# Side-chain replacements in a nanobody designed against SepF

The target was the cell division protein SepF from Mycoplasmatota, possibly a single domain of it. The binding site combined the face of a helix with neighbouring strands and a loop. All structures and binding outcomes here are computational predictions, not experimental measurements.

Target sequence: MAKNKKAFDRVEFVLFNDDIDVLKTADKLLEGRPLIVNFEEFDKIEANKILTFLSGVIYALDGEIEQIQDKIFLFATKEDYKDGSLRKFVREHKE

Starting nanobody (VHH): EVQLVESGGGLVQAGGSLRLSCVASGIRKNIILMAWYRQPPGNERDWVATIEMIDTEYADSVKGRFTVSRDNAKNTLYLQMNSLEPEDTATYYCWDDFRGIWGQGTLVTVSS

Modelled complex:
Amino acid sequence: MAKNKKAFDRVEFVLFNDDIDVLKTADKLLEGRPLIVNFEEFDKIEANKILTFLSGVIYALDGEIEQIQDKIFLFATKEDYKDGSLRKFVREHKE
Amino acid sequence: EVQLVESGGGLVQAGGSLRLSCVASGIRKNIILMAWYRQPPGNERDWVATIEMIDTEYADSVKGRFTVSRDNAKNTLYLQMNSLEPEDTATYYCWDDFRGIWGQGTLVTVSS
Repeated sequence: MAKNKKAFDRVEFVLFNDDIDVLKTADKLLEGRPLIVNFEEFDKIEANKILTFLSGVIYALDGEIEQIQDKIFLFATKEDYKDGSLRKFVREHKE
Repeated sequence: EVQLVESGGGLVQAGGSLRLSCVASGIRKNIILMAWYRQPPGNERDWVATIEMIDTEYADSVKGRFTVSRDNAKNTLYLQMNSLEPEDTATYYCWDDFRGIWGQGTLVTVSS
């Protein structure tokens, strides 16, 4: 019935800005949604604060954070990394 | 149990280069909040450089000569040291800010 769905097909892309609710972003991770989060609109101090918070969330979920570009990060659980689709995407877009 | 193991220290002539490694064993982390410190003989431990998820910072005495980098897939932090001076002689330590743990250190000796 359902097709084999790769973890990458479930990824939500988020461009972080002042209108984005950090706690709602954390809720998406808690619900099992892998996220690619872009912090280009934030300075490094603000971005590192949010990253530190989300790192705690992903740590509690036994997950990993991968940096794709300078201010672009993938948040996913170890379960999501198993099919290789996320690591393939990171490898193909890493500078 | 997470442990930090530094390597790459040794004897090098002034003006030379050396690359230190710090391998974090344990749960794999792709983002490292880590730092390098050094302890010259008979002195206290001095901050050298910090690497955050987006930024790096360096002590003034090493700017332009030292570069921190990381390989998250290998859980490894690097310190590339160029244009070494005798005053860079020290035991170099890796520090994991998140866990509050130190490595055992690797000795760098820079001769005249």

Residues are numbered sequentially along each chain, not by an antibody scheme. In the computed starting model, the binder's CDR2 placed M53 and I54 against a hydrophobic patch around target L51 and F73. Binder E52 hydrogen-bonded to target N48, and binder D55 formed a salt bridge with target K44. In CDR1, K29 lay against target Y59, and N30 hydrogen-bonded to the backbone of target I65. Each mutant was built from and compared with the parent, the best design up to that point.

## 1. M53F/I54F

M53F/I54F ranked lower than the parent and was discarded. Both original CDR2 residues had touched target L51 and F73. The mutant could not be placed reliably, so its contacts offered no explanation, and neither phenylalanine could be singled out.

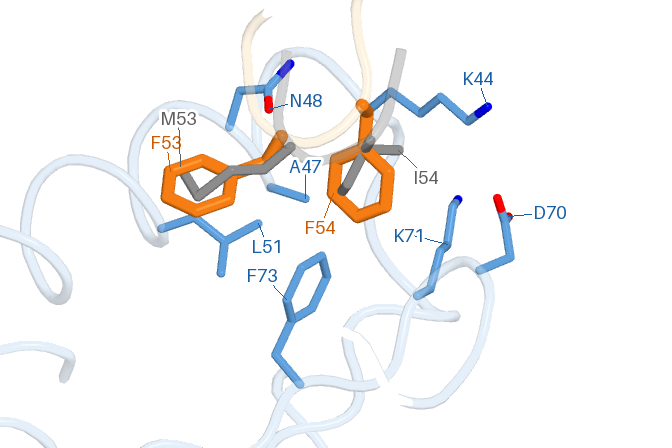
Binder M53F/I54F near target N48, L51 and F73, with old side chains gray, new ones orange and target residues blue. The close-ups each come from a single predicted structure, whose polar contacts are dashed; the text counts only contacts that most of the models share.

## 2. K29G/E52L

K29G/E52L was predicted to stabilize the complex and became the parent. In CDR1, glycine gave up the lysine's contact with target Y59 and only grazed target G63 and E64. In CDR2, leucine still rested against target N48, without the glutamate's hydrogen bond. Glycine may have freed the loop backbone, and leucine may have avoided the cost of partly burying a charge, but their contributions were not separated.

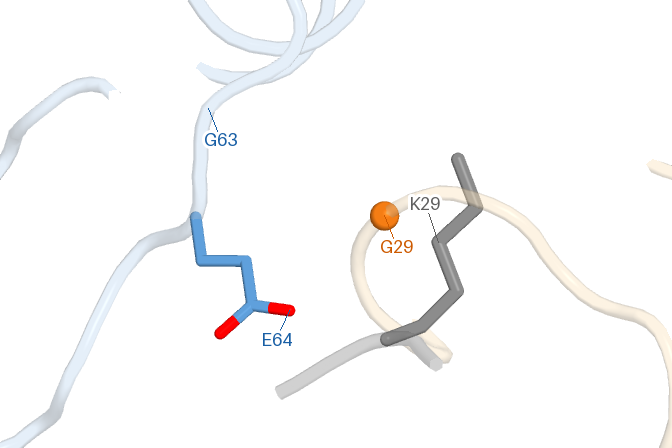
Binder K29G near target G63 and E64, with the old binder superimposed on the new pose.

## 3. I54T

The I54T mutant was a poorer predicted binder, so isoleucine stayed. In CDR2, I54 had contacted target A47, L51, K71 and F73, of which threonine retained only F73. It kept the backbone hydrogen bond to target N48 and added a side-chain bond to that residue. Binder L52 exchanged its packing against N48 for a backbone hydrogen bond, while binder M53 lost contact with target I65 and F73. The added polar bonds apparently did not repay the lost nonpolar packing.

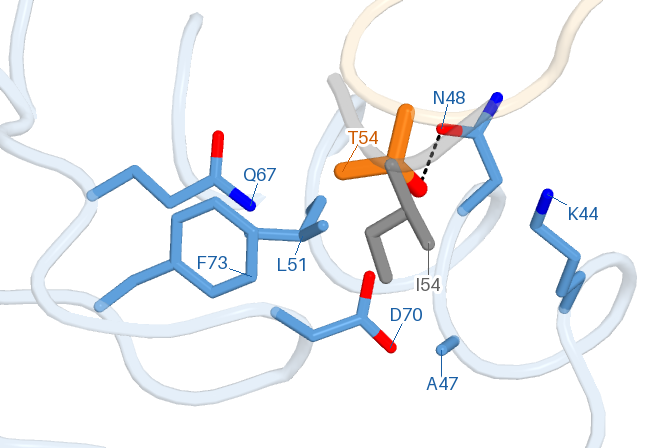
Binder I54T beside target A47, N48, L51 and F73.

## 4. I32L

I32L was predicted to be advantageous and was carried forward. This CDR1 isoleucine had rested against target S55, whereas leucine made only glancing contact with target S55 and I65. Leucine is equal in size but branches farther from the backbone, which may have suited the loop. The contacts themselves did not explain the gain.

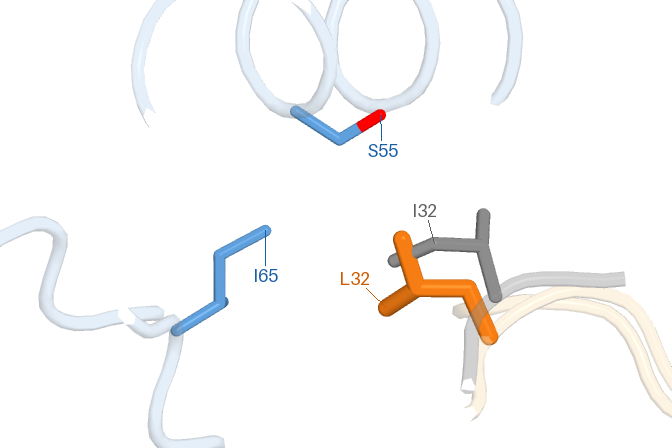
Binder I32L with target S55 and I65.

## 5. N30Y/I54Y

N30Y/I54Y was predicted to destabilize the complex severely and was dropped. Binder N30 had touched target E64 and I65 and hydrogen-bonded to the I65 backbone, while binder I54 had covered target K44, A47, L51, K71 and F73. No dependable binding geometry emerged for the mutant. Either bulky tyrosine could have disturbed these contacts.

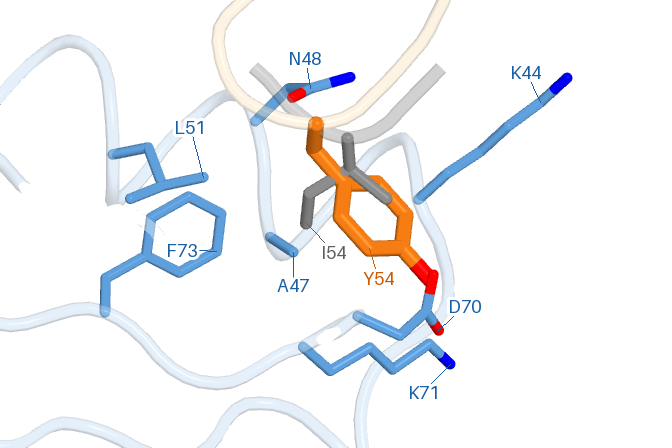
Binder I54Y among target K44, L51, K71 and F73.

## 6. M53F

M53F ranked higher and became the parent. In CDR2, methionine had contacted target L51, I65 and F73. Phenylalanine kept L51 and F73 and reached T52 and S55 on the target helix in place of I65. Its backbone hydrogen-bonded to target Q67 as well as N48. The rigid ring probably covered the helix face well enough to offset a loss in CDR1, where N30 no longer lay against target E64 and I65.

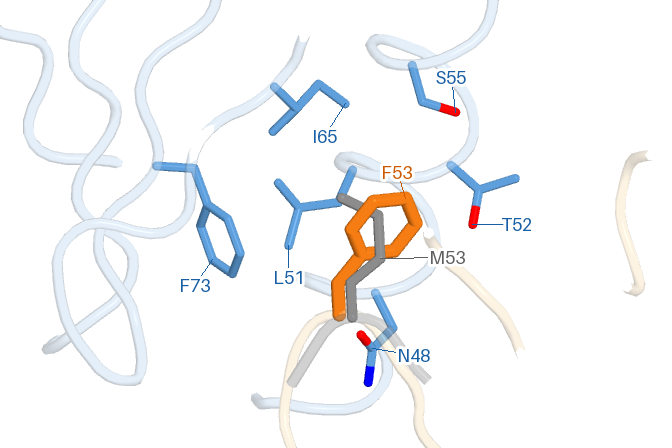
Binder M53F with target L51, T52, S55 and F73.

## 7. I54F

I54F was predicted to be damaging, and the parent was retained. The ring preserved the isoleucine's contacts with target L51, K71 and F73 and extended to K44, A47 and D70. Binder N30 also regained its packing. However, binder L32 lost contact with target I65, and target N48 lost both the packing of binder L52 and the backbone hydrogen bond from binder F53. The larger side chain seemed to have widened its own footprint at its neighbours' expense.

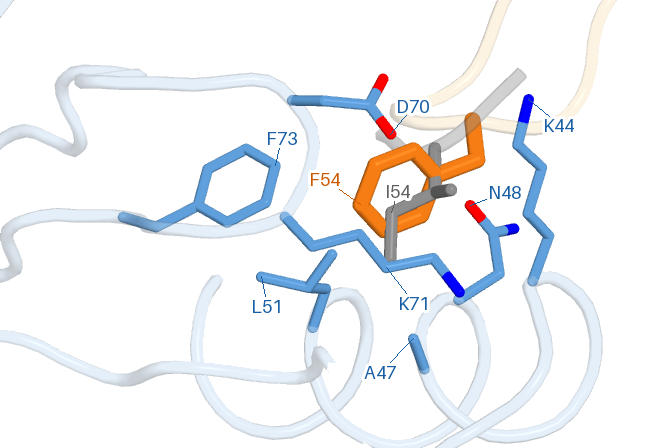
Binder I54F among target K44, A47, L51, D70, K71 and F73.

## 8. R28Y/I54F

R28Y/I54F gave a better predicted binder, and both replacements were kept. In CDR1, R28 had lain against target Y59, hydrogen-bonded to its backbone and formed a salt bridge with target D62. In the mutant the nanobody shifted, and Y28 settled against target E64, K78 and Y81, with a backbone hydrogen bond to target R87.

The backbone of binder G29 now bonded to target E64. Binder N30 touched target E66 and exchanged its earlier bond to target I65 for one between the two backbones. Binder F54 kept the isoleucine's contacts and added packing against target K44, N48 and D70, although binder L52 and F53 lost the same N48 interactions as in mutant 7.

Because I54F alone had ranked lower against the same parent, R28Y made the difference, perhaps by seating CDR1 along the target strand. Whether Y28 needed F54 was not tested.

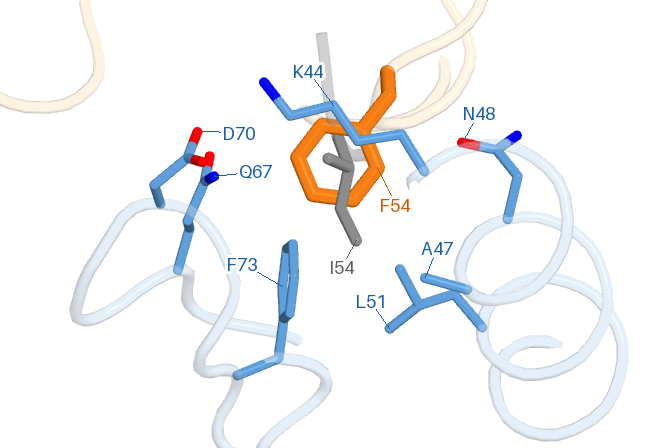
Binder I54F beside target K44, N48, L51, D70 and F73.

## 9. R99W

R99W ranked far lower and was rejected. In CDR3, R99 had formed a salt bridge with target E64, which a neutral tryptophan cannot supply. The mutant's position on the target was uncertain, so lost charge and added bulk both remained plausible causes.

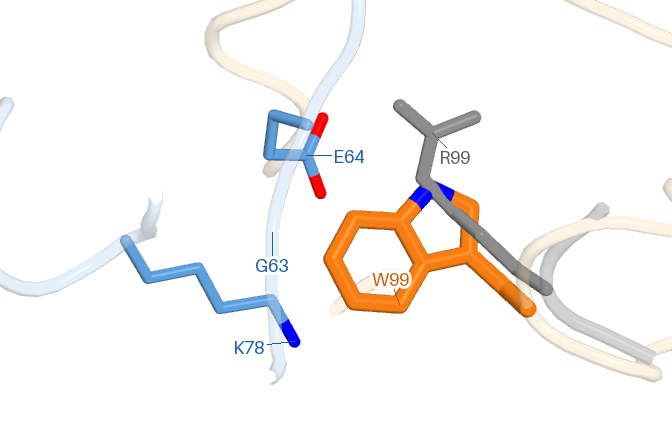
Binder R99W near target G63, E64 and K78, with the mutant superimposed on the parent's pose.

## 10. F98W

F98W was predicted to be highly damaging, and phenylalanine was retained. This CDR3 residue had fitted against target S55, I58, Y59, G63 and I65, between helix and strand. Tryptophan lost I58 and G63, and the backbone hydrogen bond from binder G29 to target E64 disappeared. The larger ring probably could not sit as deeply and disturbed CDR1 as well.

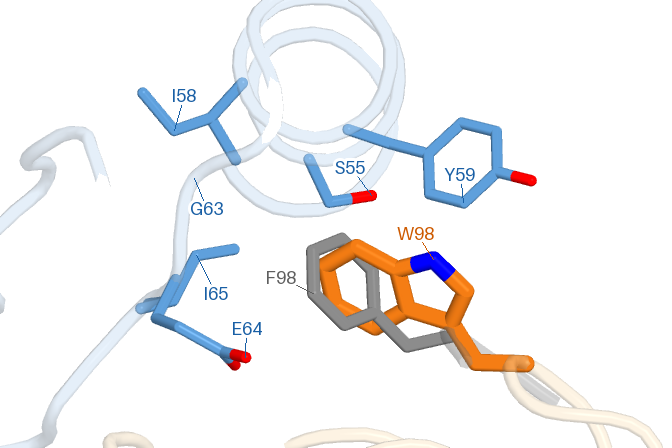
Binder F98W with target S55, I58, Y59, G63 and I65.

## 11. Y28F/F53V

The Y28F/F53V mutant was a much poorer predicted binder and was not kept. It removed the hydroxyl from the CDR1 ring beside target E64, K78 and Y81, and shortened the CDR2 residue covering target L51, S55, I65 and F73. Valine probably could not span that patch, but no reliable complex was obtained, and a role for the hydroxyl could not be excluded.

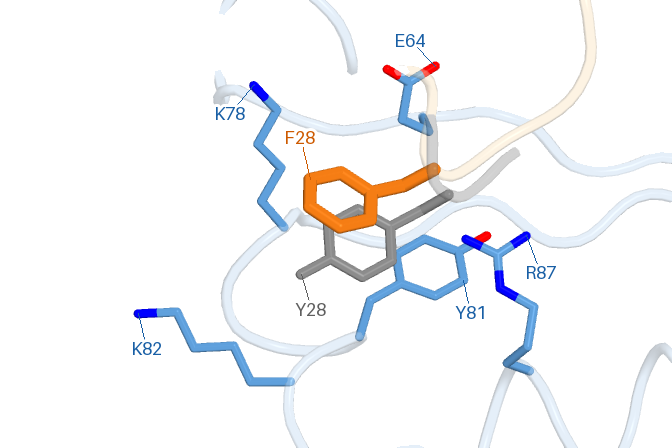
Binder Y28F near target E64, K78, Y81 and R87.

## 12. L32F/F54M

L32F/F54M was predicted to destabilize the complex greatly, leaving the parent unchanged. Binder L32 had contacted target I65 and F73, and binder F54 had also reached F73. The mutant had no well-defined placement. Crowding at position 32, loss of the flat ring at position 54, or both may have been responsible.

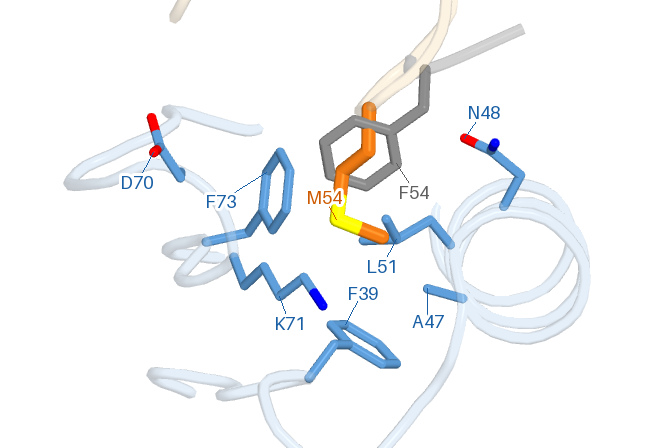
Binder F54M among target N48, L51, D70, K71 and F73.

## 13. L52E/F54D

L52E/F54D ranked much lower and was discarded. In CDR2, both parent residues had made backbone hydrogen bonds to target N48, and F54 had covered a surface including target L51, D70 and F73. The mutant's contacts could not be assigned with confidence. Aspartate would bring a negative charge to a nonpolar patch beside acidic D70, a likely penalty, although the glutamate may also have contributed.

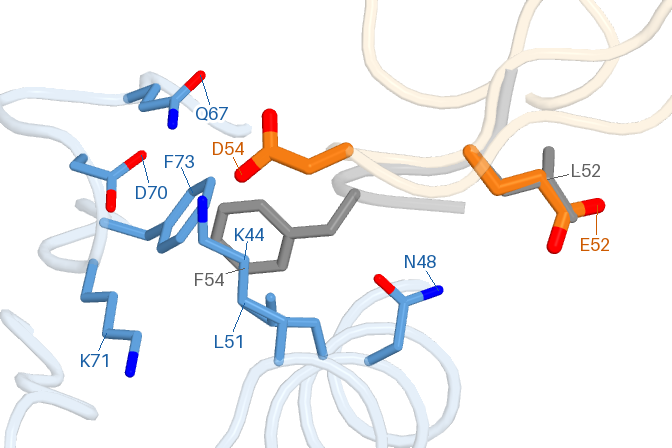
Binder L52E/F54D near target N48, L51, D70 and F73, with the mutant superimposed on the parent's pose.

## 14. R99N

R99N was predicted to be severely damaging, so arginine stayed. The short, neutral asparagine only brushed target E64, and the salt bridge was gone. CDR1 also lost its hydrogen bonds from G29 to target E64 and from N30 to target I65 and Q67. Together with R99W, this suggested that the charge and reach of arginine helped hold both CDR3 and CDR1 against the strand.

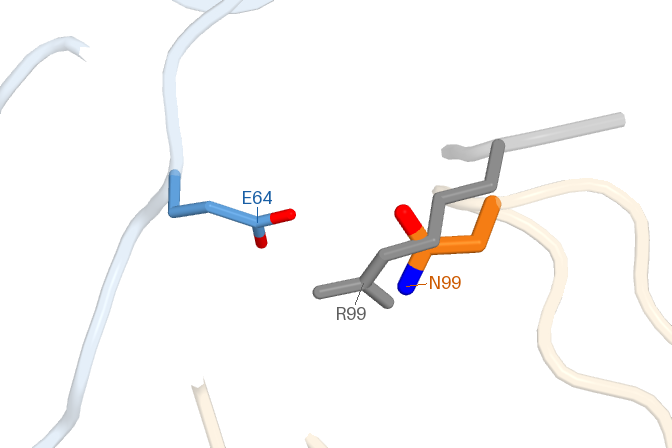
Binder R99N beside target E64.

## 15. N30L/F98W

N30L/F98W produced a far poorer predicted binder and was dropped. Binder N30 had hydrogen-bonded to the target backbone at I65 and Q67, and leucine has no polar side-chain group for such bonding. Binder F98 had sat against target I58 and its neighbours. The modelled complex was unreliable, and since F98W alone had been very costly, the effect of N30L remained unknown.

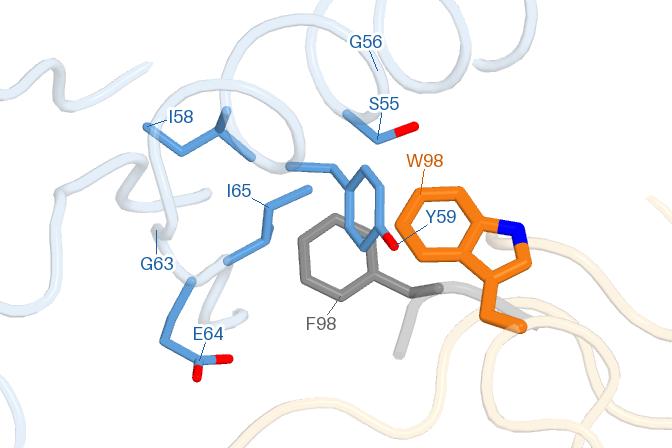
Binder F98W near target S55, I58, Y59 and I65.

## 16. G29A/F53A

G29A/F53A was predicted to destabilize the complex markedly and was rejected. No convincing binding arrangement was found. Alanine at binder position 53 removed the ring that had covered target L51, S55, I65 and F73. At position 29, an added methyl group may have hindered the backbone's approach to target E64. Either change could have caused the loss.

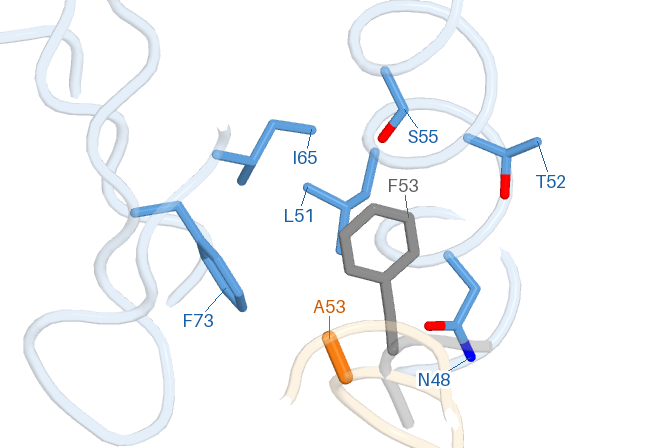
Binder F53A with target L51, S55, I65 and F73.

## Final design and target preferences

The best design was mutant 8, which carried R28Y/K29G/I32L/E52L/M53F/I54F relative to the start. It was a far better predicted binder than the starting nanobody, and its interface was modelled with confidence.

Final sequence: EVQLVESGGGLVQAGGSLRLSCVASGIYGNILLMAWYRQPPGNERDWVATILFFDTEYADSVKGRFTVSRDNAKNTLYLQMNSLEPEDTATYYCWDDFRGIWGQGTLVTVSS

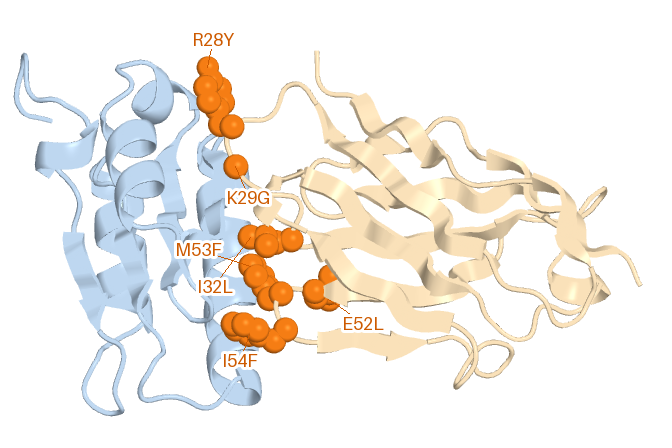
The final complex, with SepF pale blue, the nanobody pale orange and side chains that differ from the start as orange spheres.

The predictions favored nonpolar coverage of target L51, I65 and F73, supplied by binder L32, F53 and F54. Phenylalanine was advantageous by itself at position 53, but was accepted at position 54 only alongside Y28, which lay against target E64, K78 and Y81. Between the target helix and strand, binder position 98 favored phenylalanine over the larger tryptophan.

Polar interactions bordered this core. The backbones of binder L52 and F54 bonded to target N48. A small G29 and a polar N30 followed the target strand from E64 to Q67, framework N72 bonded to target Q67, and the long, positive R99 paired with target E64.

The predictions argued against removing that charge, enlarging F98 or placing a small polar residue at position 54. Shrinking F53, replacing N30 and adding acidic residues to CDR2 also appeared unfavorable, although that evidence came only from paired replacements.